The site on this cupin from an Acidimicrobiaceae bacterium posed a problem of mixed chemistry. Acidic side chains, which are costly to bury without a partner, lay alongside aromatic rings and prolines, which offer mainly nonpolar surface, and much of the site was loop. The binder, an antibody Fv, had to accommodate both kinds of surface at once. All structures and binding outcomes described here were predicted computationally, and none was measured in an assay.

The target sequence was: MKVSEKSADGPLVRRIEDSDEENWSNNDGLIVRWWTLLSKDRTPSSGLTAGIAEIPVDAVAPERGHSHDQNEIYFILEGEGTLHTKTGKKHVIKGDAIFLPGGEEHHITNTGLETLKLLYVFDTDSFDDVEYVPPCP

The starting design was: VH: EVQLQQSGAELVKPGSSVKISCKTSGDDVDRAVINWVKQSHGKSLEWIGNIRLNKGKTRYNQKFKGKATLTVDKSSSTAYIQLNSLTSEDSAVYYCARRPPSPTGLARGTLKYWGQGTTLTVSS VL: DIVMTQSPASLSASVGDTVTITCRASEFGFPDVTWYQQKQGGSPQLLVYATSKLADAVPSRFSGSGSGTQFSLKINRLQPEDFGTYYCQHAFYVYAAFGGGTKLEIK

In silico complex, binder last:
Amino acid sequence: MKVSEKSADGPLVRRIEDSDEENWSNNDGLIVRWWTLLSKDRTPSSGLTAGIAEIPVDAVAPERGHSHDQNEIYFILEGEGTLHTKTGKKHVIKGDAIFLPGGEEHHITNTGLETLKLLYVFDTDSFDDVEYVPPCP
Amino acid sequence: EVQLQQSGAELVKPGSSVKISCKTSGDDVDRAVINWVKQSHGKSLEWIGNIRLNKGKTRYNQKFKGKATLTVDKSSSTAYIQLNSLTSEDSAVYYCARRPPSPTGLARGTLKYWGQGTTLTVSS
Amino acid sequence: DIVMTQSPASLSASVGDTVTITCRASEFGFPDVTWYQQKQGGSPQLLVYATSKLADAVPSRFSGSGSGTQFSLKINRLQPEDFGTYYCQHAFYVYAAFGGGTKLEIK
């Protein structure tokens, strides 16, 4: 996607159709797919990076999560799952908002009967700012 | 089009310090992340750390904390690595490198653009 | 820390051979391996990213693959210009973990 203009003038409306599907998978199958809706390298926006992620029922679940410096929000749009952190697990359902402080080890798995769909938001200009850090022993 | 140009070879004595520069140009310079890699004895590669040009935020491999200090001069698009208390074990080629621009889903450790390398020789 | 164990450390092969270099990650997790080629006197150059995608201008005789903790670089119909050292890297994390390298010598 070419970013030909940078603007903070007025509201910006983005749809999934405006973005390419992206995914992360291994030889065992799909882990997660997503669509970046707002990111300064691709859209005339700043301060926040946001998109939609989907985790199908048959998705491959990693053993451990990751961390990054940015604060992150998940908002559960459809389905249900399990949020994994260093201190435990928490069941999450449609309508839940999840705050992930910077540095918090986390990942989310689909533990329901339909695709887990969520909004994600980082408190940074661009997805390129997000650097994944391995779990700490 | 992304380019990284490093300062020249250094011959230094044990116990001293050295500062190696890496000037970058091309796409997204204002948001560039400069990674530093040590290559000992022409074979093994070790990641030292990285620094963001725009804000100077650093991240270090624990092994190199105290040995290496990363800094930037934003106005000249130049990153620096300073190596302290040099010993013969610090003799190596030091590379700076940048990752590709925002490829979604790609790990942030992938290094697409490399400087030419700076040979450091620590000799009594 | 993730440790990448690369093998073999050195390999001699003839022009036209098919060779395979392997790399094992110490943990099962995020499957994203990068391969670099370093010719004598040069800097490392990106060869394969995202486990299996070829970098620009890399010939199709190179291929990467992997599953779980095991990753491979395959070079079909080895050419004289393929001489050099190859490194794997676990690339998902910003914290780069390199394999020990494989020196490929052409006979």

Numbering ran sequentially along each chain rather than following an antibody convention. Binder residues are labelled heavy or light, and unlabelled residues belong to the target. Each step made a single substitution in the parent sequence, meaning the best design up to that point.

The first step changed F to N at position 92 of the light chain, in CDR-L3, where the ring rested against W24 and Y132. The variant behaved in the model as a severely compromised binder and was discarded. It could not be placed on the target with confidence. A small polar amide was presumably a poor replacement for a ring between aromatic neighbours.

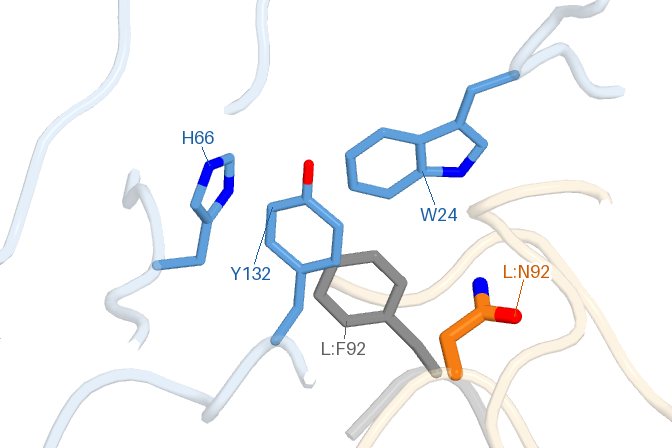
Light F to N at position 92, with the old side chain in gray, the new one in orange, and target residues W24, H66 and Y132 in blue. These views use one predicted model apiece and draw its polar contacts as dashes; some don't hold up in repeat predictions, and the text doesn't count them.

The second step changed R to K at position 99 of the heavy chain. This CDR-H3 arginine hydrogen-bonded to the backbone of D128 and lay against E131, forming a salt bridge with it. The predicted result was a setback, and arginine was retained. No reliable pose emerged. Since lysine kept the charge, the position may have needed the reach of arginine and its ability to donate hydrogen bonds in several directions.

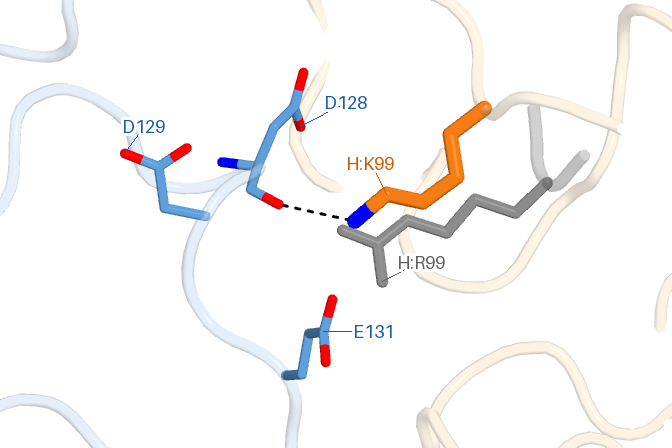
Heavy R to K at position 99, with target D128, D129 and E131.

The third step changed R to K at position 108 of the heavy chain, also in CDR-H3, where arginine hydrogen-bonded to the backbone of F127 and V130. Versus the parent sequence, the variant was predicted to be much the stronger binder, and it became the new parent. Lysine kept the same bonds, while the backbone of heavy P103 gained a hydrogen bond to R42 and light P31 lost contact with N26. These changes did not fully explain so large a gain, although a compact ammonium group may have fitted among the backbone carbonyls better than a broad guanidinium.

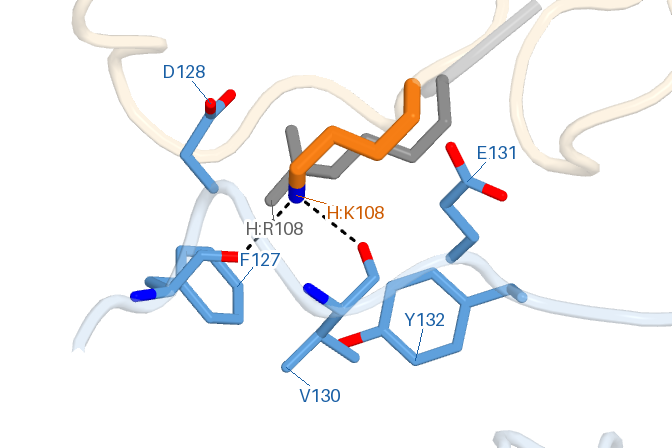
Heavy R to K at position 108, with target F127, D128, V130, E131 and Y132.

The fourth step changed F to Y at position 30 of the light chain, in CDR-L1, where the ring touched W24, I31 and P62. The variant behaved as an improved binder in the prediction and was carried forward as the parent. Tyrosine kept these contacts, light P31 regained N26, and the backbone of light G68 formed a hydrogen bond to D28. The hydroxyl had no evident partner, so the benefit may have come from a subtle reseating of the light chain.

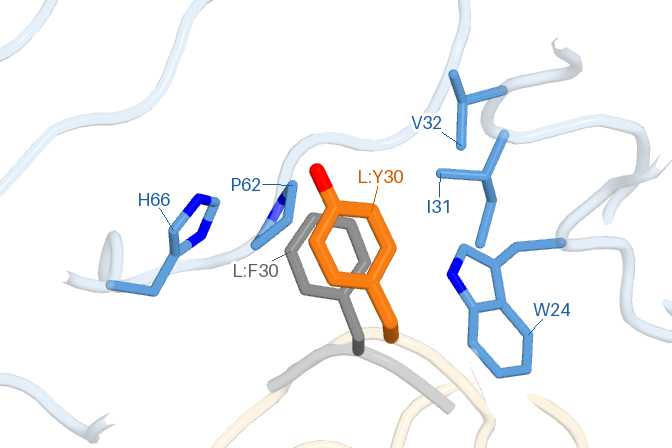
Light F to Y at position 30, with target W24, I31, V32, P62 and H66.

The fifth step changed P to T at position 31 of the light chain, where the CDR-L1 proline nestled against W24, N26 and I31. The computed outcome was a setback, and the parent stood. Threonine only grazed W24. Light G66 and light G68 lost their backbone hydrogen bonds to N27 and D28, and light Y95 left P134. Such scattered losses suggested that proline helped to position the chain as well as supplying surface.

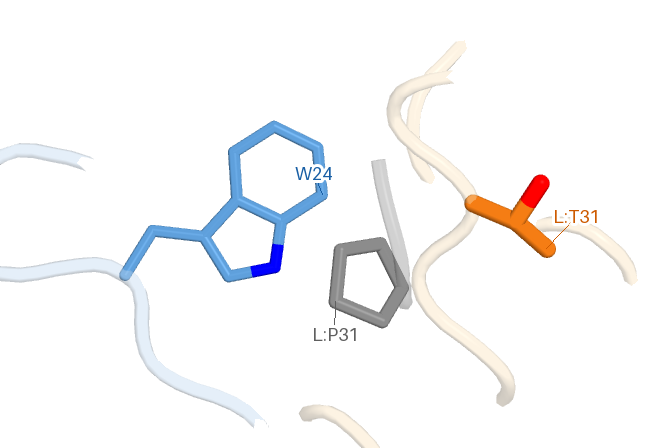
Light P to T at position 31, with target W24 and the old binder superposed on the new pose.

The sixth step changed P to H at position 31 of the light chain, again replacing the contact with W24, N26 and I31. Relative to the parent sequence, the variant was probably the weaker binder and was not kept. Histidine likewise made only marginal contact with W24. Heavy L106 gained F127 and Y132 and light Y30 gained G65, but light F28 lost V60, light Y30 lost I31, and the bond from light G66 to N27 disappeared. A flat, polar ring apparently could not reproduce the compact fit of proline.

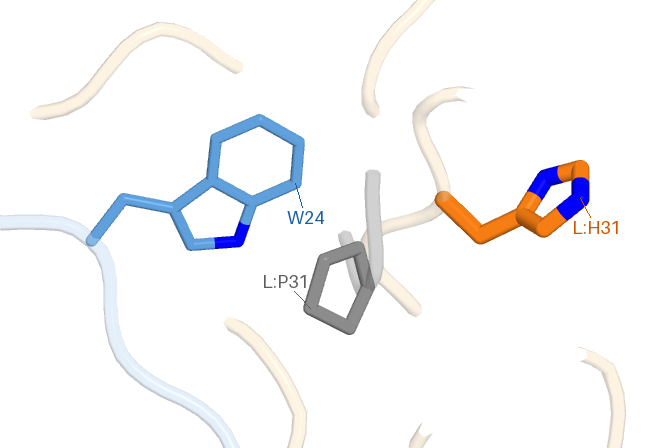
Light P to H at position 31, with target W24 and the old binder superposed on the new pose.

The seventh step changed Y to M at position 95 of the light chain, where the CDR-L3 tyrosine lay against P134. The variant was modelled as a binder roughly equivalent to the parent sequence, which remained in place. Methionine kept the contact, suggesting that nonpolar surface sufficed here without a ring or hydroxyl.

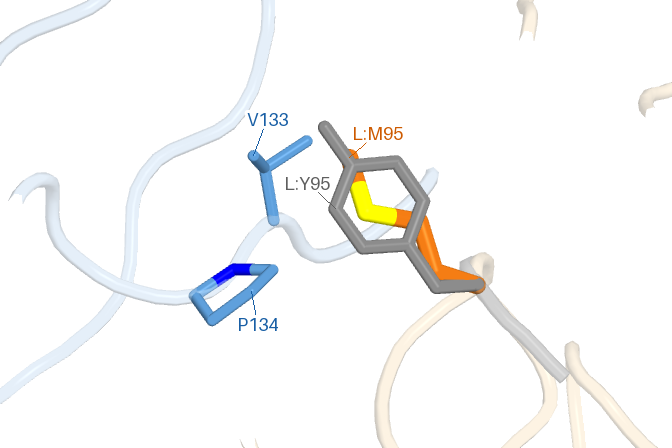
Light Y to M at position 95, with target V133 and P134.

The eighth step changed T to N at position 104 of the heavy chain, a CDR-H3 residue that only brushed E22 and R42. The change was predicted to be neutral and was not adopted. Asparagine made fuller contact with E22, while heavy D30 came near the like-charged E5. These effects may have cancelled, or both may have been too peripheral to matter.

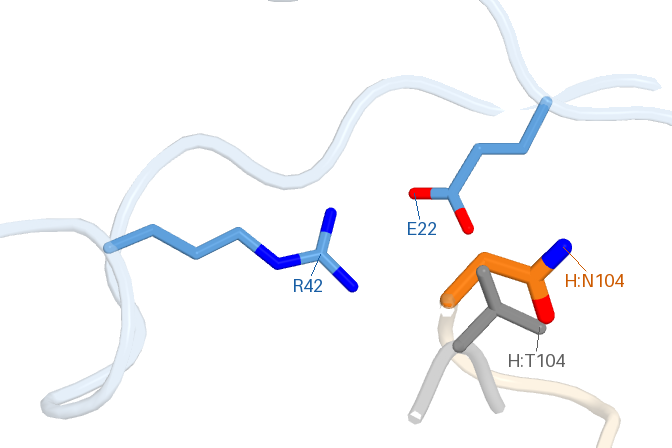
Heavy T to N at position 104, with target E22 and R42.

The ninth step changed Y to L at position 93 of the light chain. This CDR-L3 tyrosine lay along Y132, V133 and P134 and hydrogen-bonded to the backbone of G65. Versus the parent sequence, the variant was expected to bind far more weakly, and it was discarded. The model found no dependable arrangement for the complex. Leucine lacked both the broad ring and the hydroxyl, which had probably allowed one residue to bridge separate target loops.

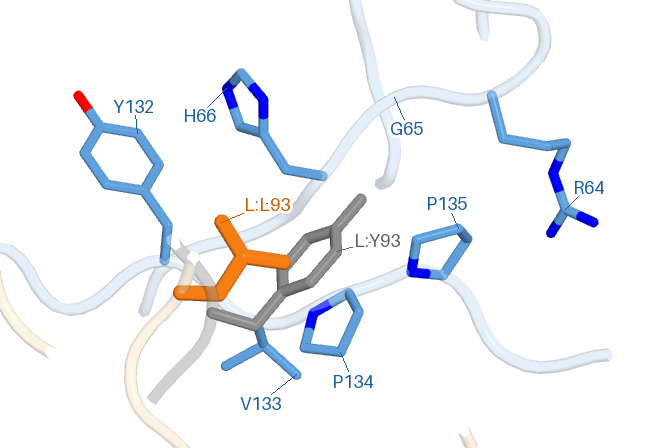
Light Y to L at position 93, with target residues including G65, Y132, V133 and P134.

The tenth step changed F to G at position 28 of the light chain, where the CDR-L1 ring covered V60, A61 and P62. The variant behaved as a compromised binder in the model, and phenylalanine stayed. Glycine scarcely reached P62 and E63, light Y30 lost I31, and the backbone bonds to N27 and D28 were lost. New hydrogen bonds from heavy S102 to D41 and light Y30 to H66, and a contact between light S67 and N26, did not compensate. Uncovering the nonpolar patch and loosening the loop were both plausible causes.

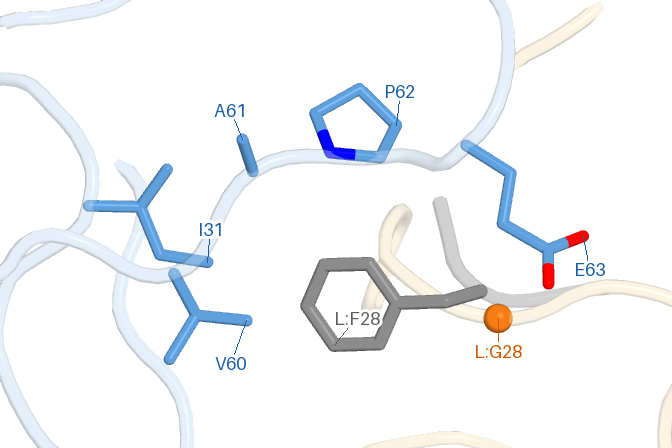
Light F to G at position 28, with target I31, V60, A61, P62 and E63.

The eleventh step changed V to K at position 94 of the light chain. This CDR-L3 valine rested against E131 and shared a main-chain hydrogen bond with Y132. The prediction was a large setback, leaving the parent unchanged. Despite the nearby acid, no trustworthy pose was obtained. Valine favours an extended backbone and may have supported the pairing with Y132, whereas lysine brought another positive charge to a glutamate already engaged by heavy-chain arginines.

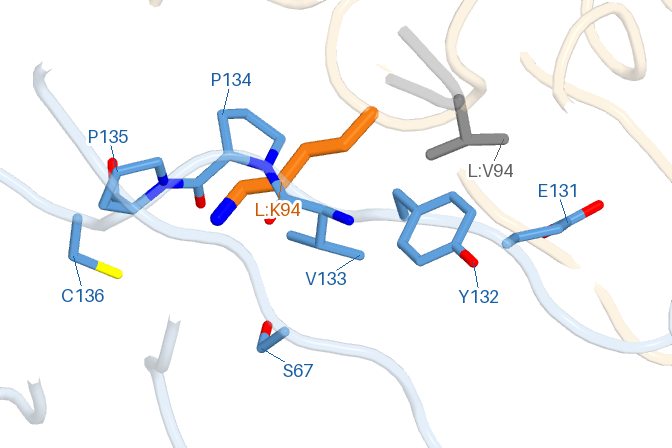
Light V to K at position 94, with the variant superposed on the earlier pose beside target residues including E131, Y132, V133 and P134.

The twelfth step changed K to A at position 108 of the heavy chain, where lysine bonded to the backbone of F127 and V130. Against the parent sequence, the variant was probably the weaker binder, so lysine was kept. Alanine lost those bonds and barely reached V130, although heavy S102 gained a hydrogen bond to D41. The earlier advantage of lysine over arginine was therefore unlikely to reflect smaller size alone, since the position appeared to need a donor that reached the carbonyls.

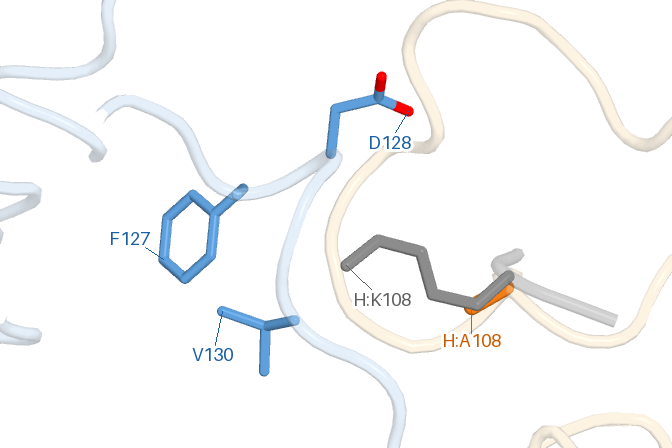
Heavy K to A at position 108, with target F127, D128 and V130.

The thirteenth step changed F to L at position 92 of the light chain, whose ring by then contacted W24, H66 and Y132. The variant behaved computationally as a compromised binder and was set aside. Leucine retained only W24, and heavy N50 lost its hydrogen bond to E131. The penalty was milder than that of asparagine in the starting design, suggesting that hydrophobicity helped but a ring was needed to span the aromatic cluster.

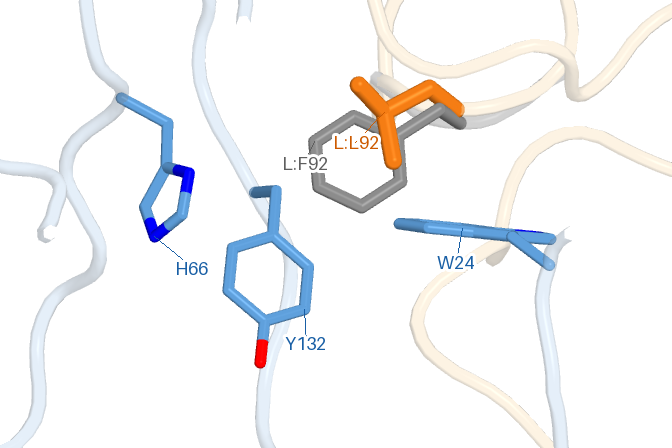
Light F to L at position 92, with target W24, H66 and Y132.

The fourteenth step changed Y to Q at position 93 of the light chain, replacing the residue that linked the G65 backbone with Y132, V133 and P134. The computed result was a large setback, and tyrosine remained. Glutamine still touched V133 and P134 but lost Y132 and the bond to G65. Since neither leucine nor glutamine served, the position seemed to require a ring, a well-placed hydroxyl, or both.

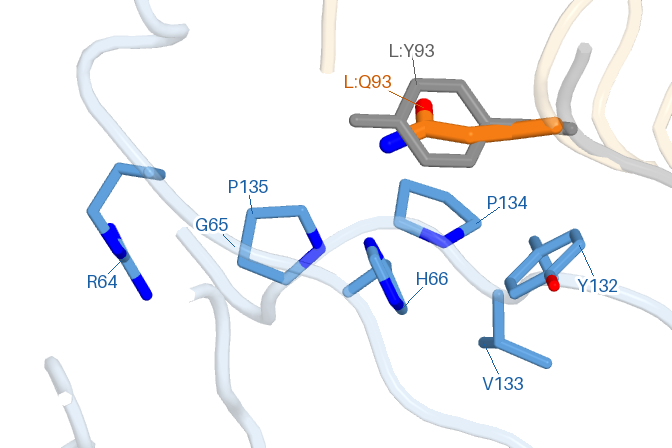
Light Y to Q at position 93, with target residues including G65, Y132, V133 and P134.

The fifteenth step changed P to Q at position 31 of the light chain, where proline met W24, N26 and I31. Versus the parent sequence, the variant was predicted to be the weaker binder and was not retained. Glutamine touched N26 and made a backbone hydrogen bond to W24. Heavy L106 gained Y132, while light Y30 gained H66 and lost I31. Like threonine and histidine, glutamine failed to keep the contact proline had made with I31, which pointed again to the value of a small, rigid, nonpolar ring.

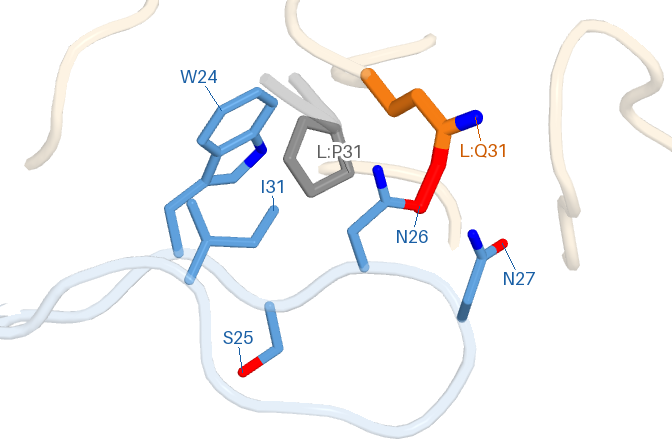
Light P to Q at position 31, with target W24, S25, N26, N27 and I31.

The best design overall combined R to K at position 108 of the heavy chain with F to Y at position 30 of the light chain. Its interface was modelled with confidence, and it was predicted to bind far better than the starting design.

Its sequence was: VH: EVQLQQSGAELVKPGSSVKISCKTSGDDVDRAVINWVKQSHGKSLEWIGNIRLNKGKTRYNQKFKGKATLTVDKSSSTAYIQLNSLTSEDSAVYYCARRPPSPTGLAKGTLKYWGQGTTLTVSS VL: DIVMTQSPASLSASVGDTVTITCRASEFGYPDVTWYQQKQGGSPQLLVYATSKLADAVPSRFSGSGSGTQFSLKINRLQPEDFGTYYCQHAFYVYAAFGGGTKLEIK

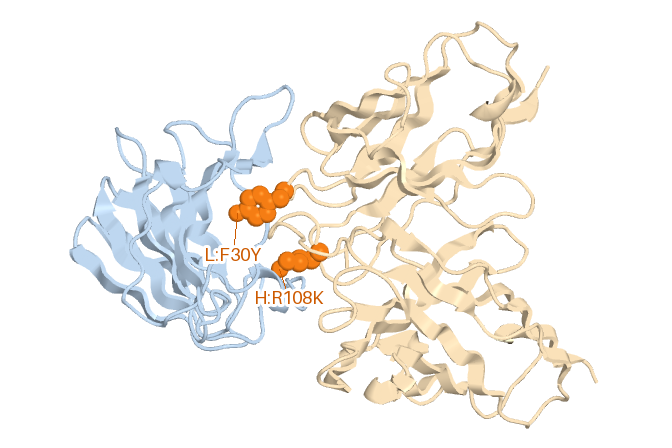
The final complex, with the target in pale blue, the binder in pale orange, and side chains that differ from the start as orange spheres.

Taken together, the predictions favoured a binder that met the acidic surface with precisely placed heavy-chain cations. Arginine was preferred at position 99, facing D128 and E131, and lysine at position 108, facing the backbone of F127 and V130, so the two were not interchangeable. Heavy R52, heavy K57 and heavy R59 added salt bridges to E131 or D69, although they were never varied.

In the light chain, the predictions favoured rings against the aromatic and proline-rich surface: phenylalanine at 28 over V60 to P62, tyrosine at 30 and proline at 31 beside W24 and I31, phenylalanine at 92 among W24, H66 and Y132, and tyrosine at 93 between G65 and the Y132 loop. Valine was preferred at 94, where the main chain paired with Y132. Light position 95 and heavy position 104 each tolerated the replacement tried. The changes to avoid were stripping rings from light positions 28, 92 and 93, exchanging light P31 for a polar residue, placing lysine at light position 94, and truncating heavy K108.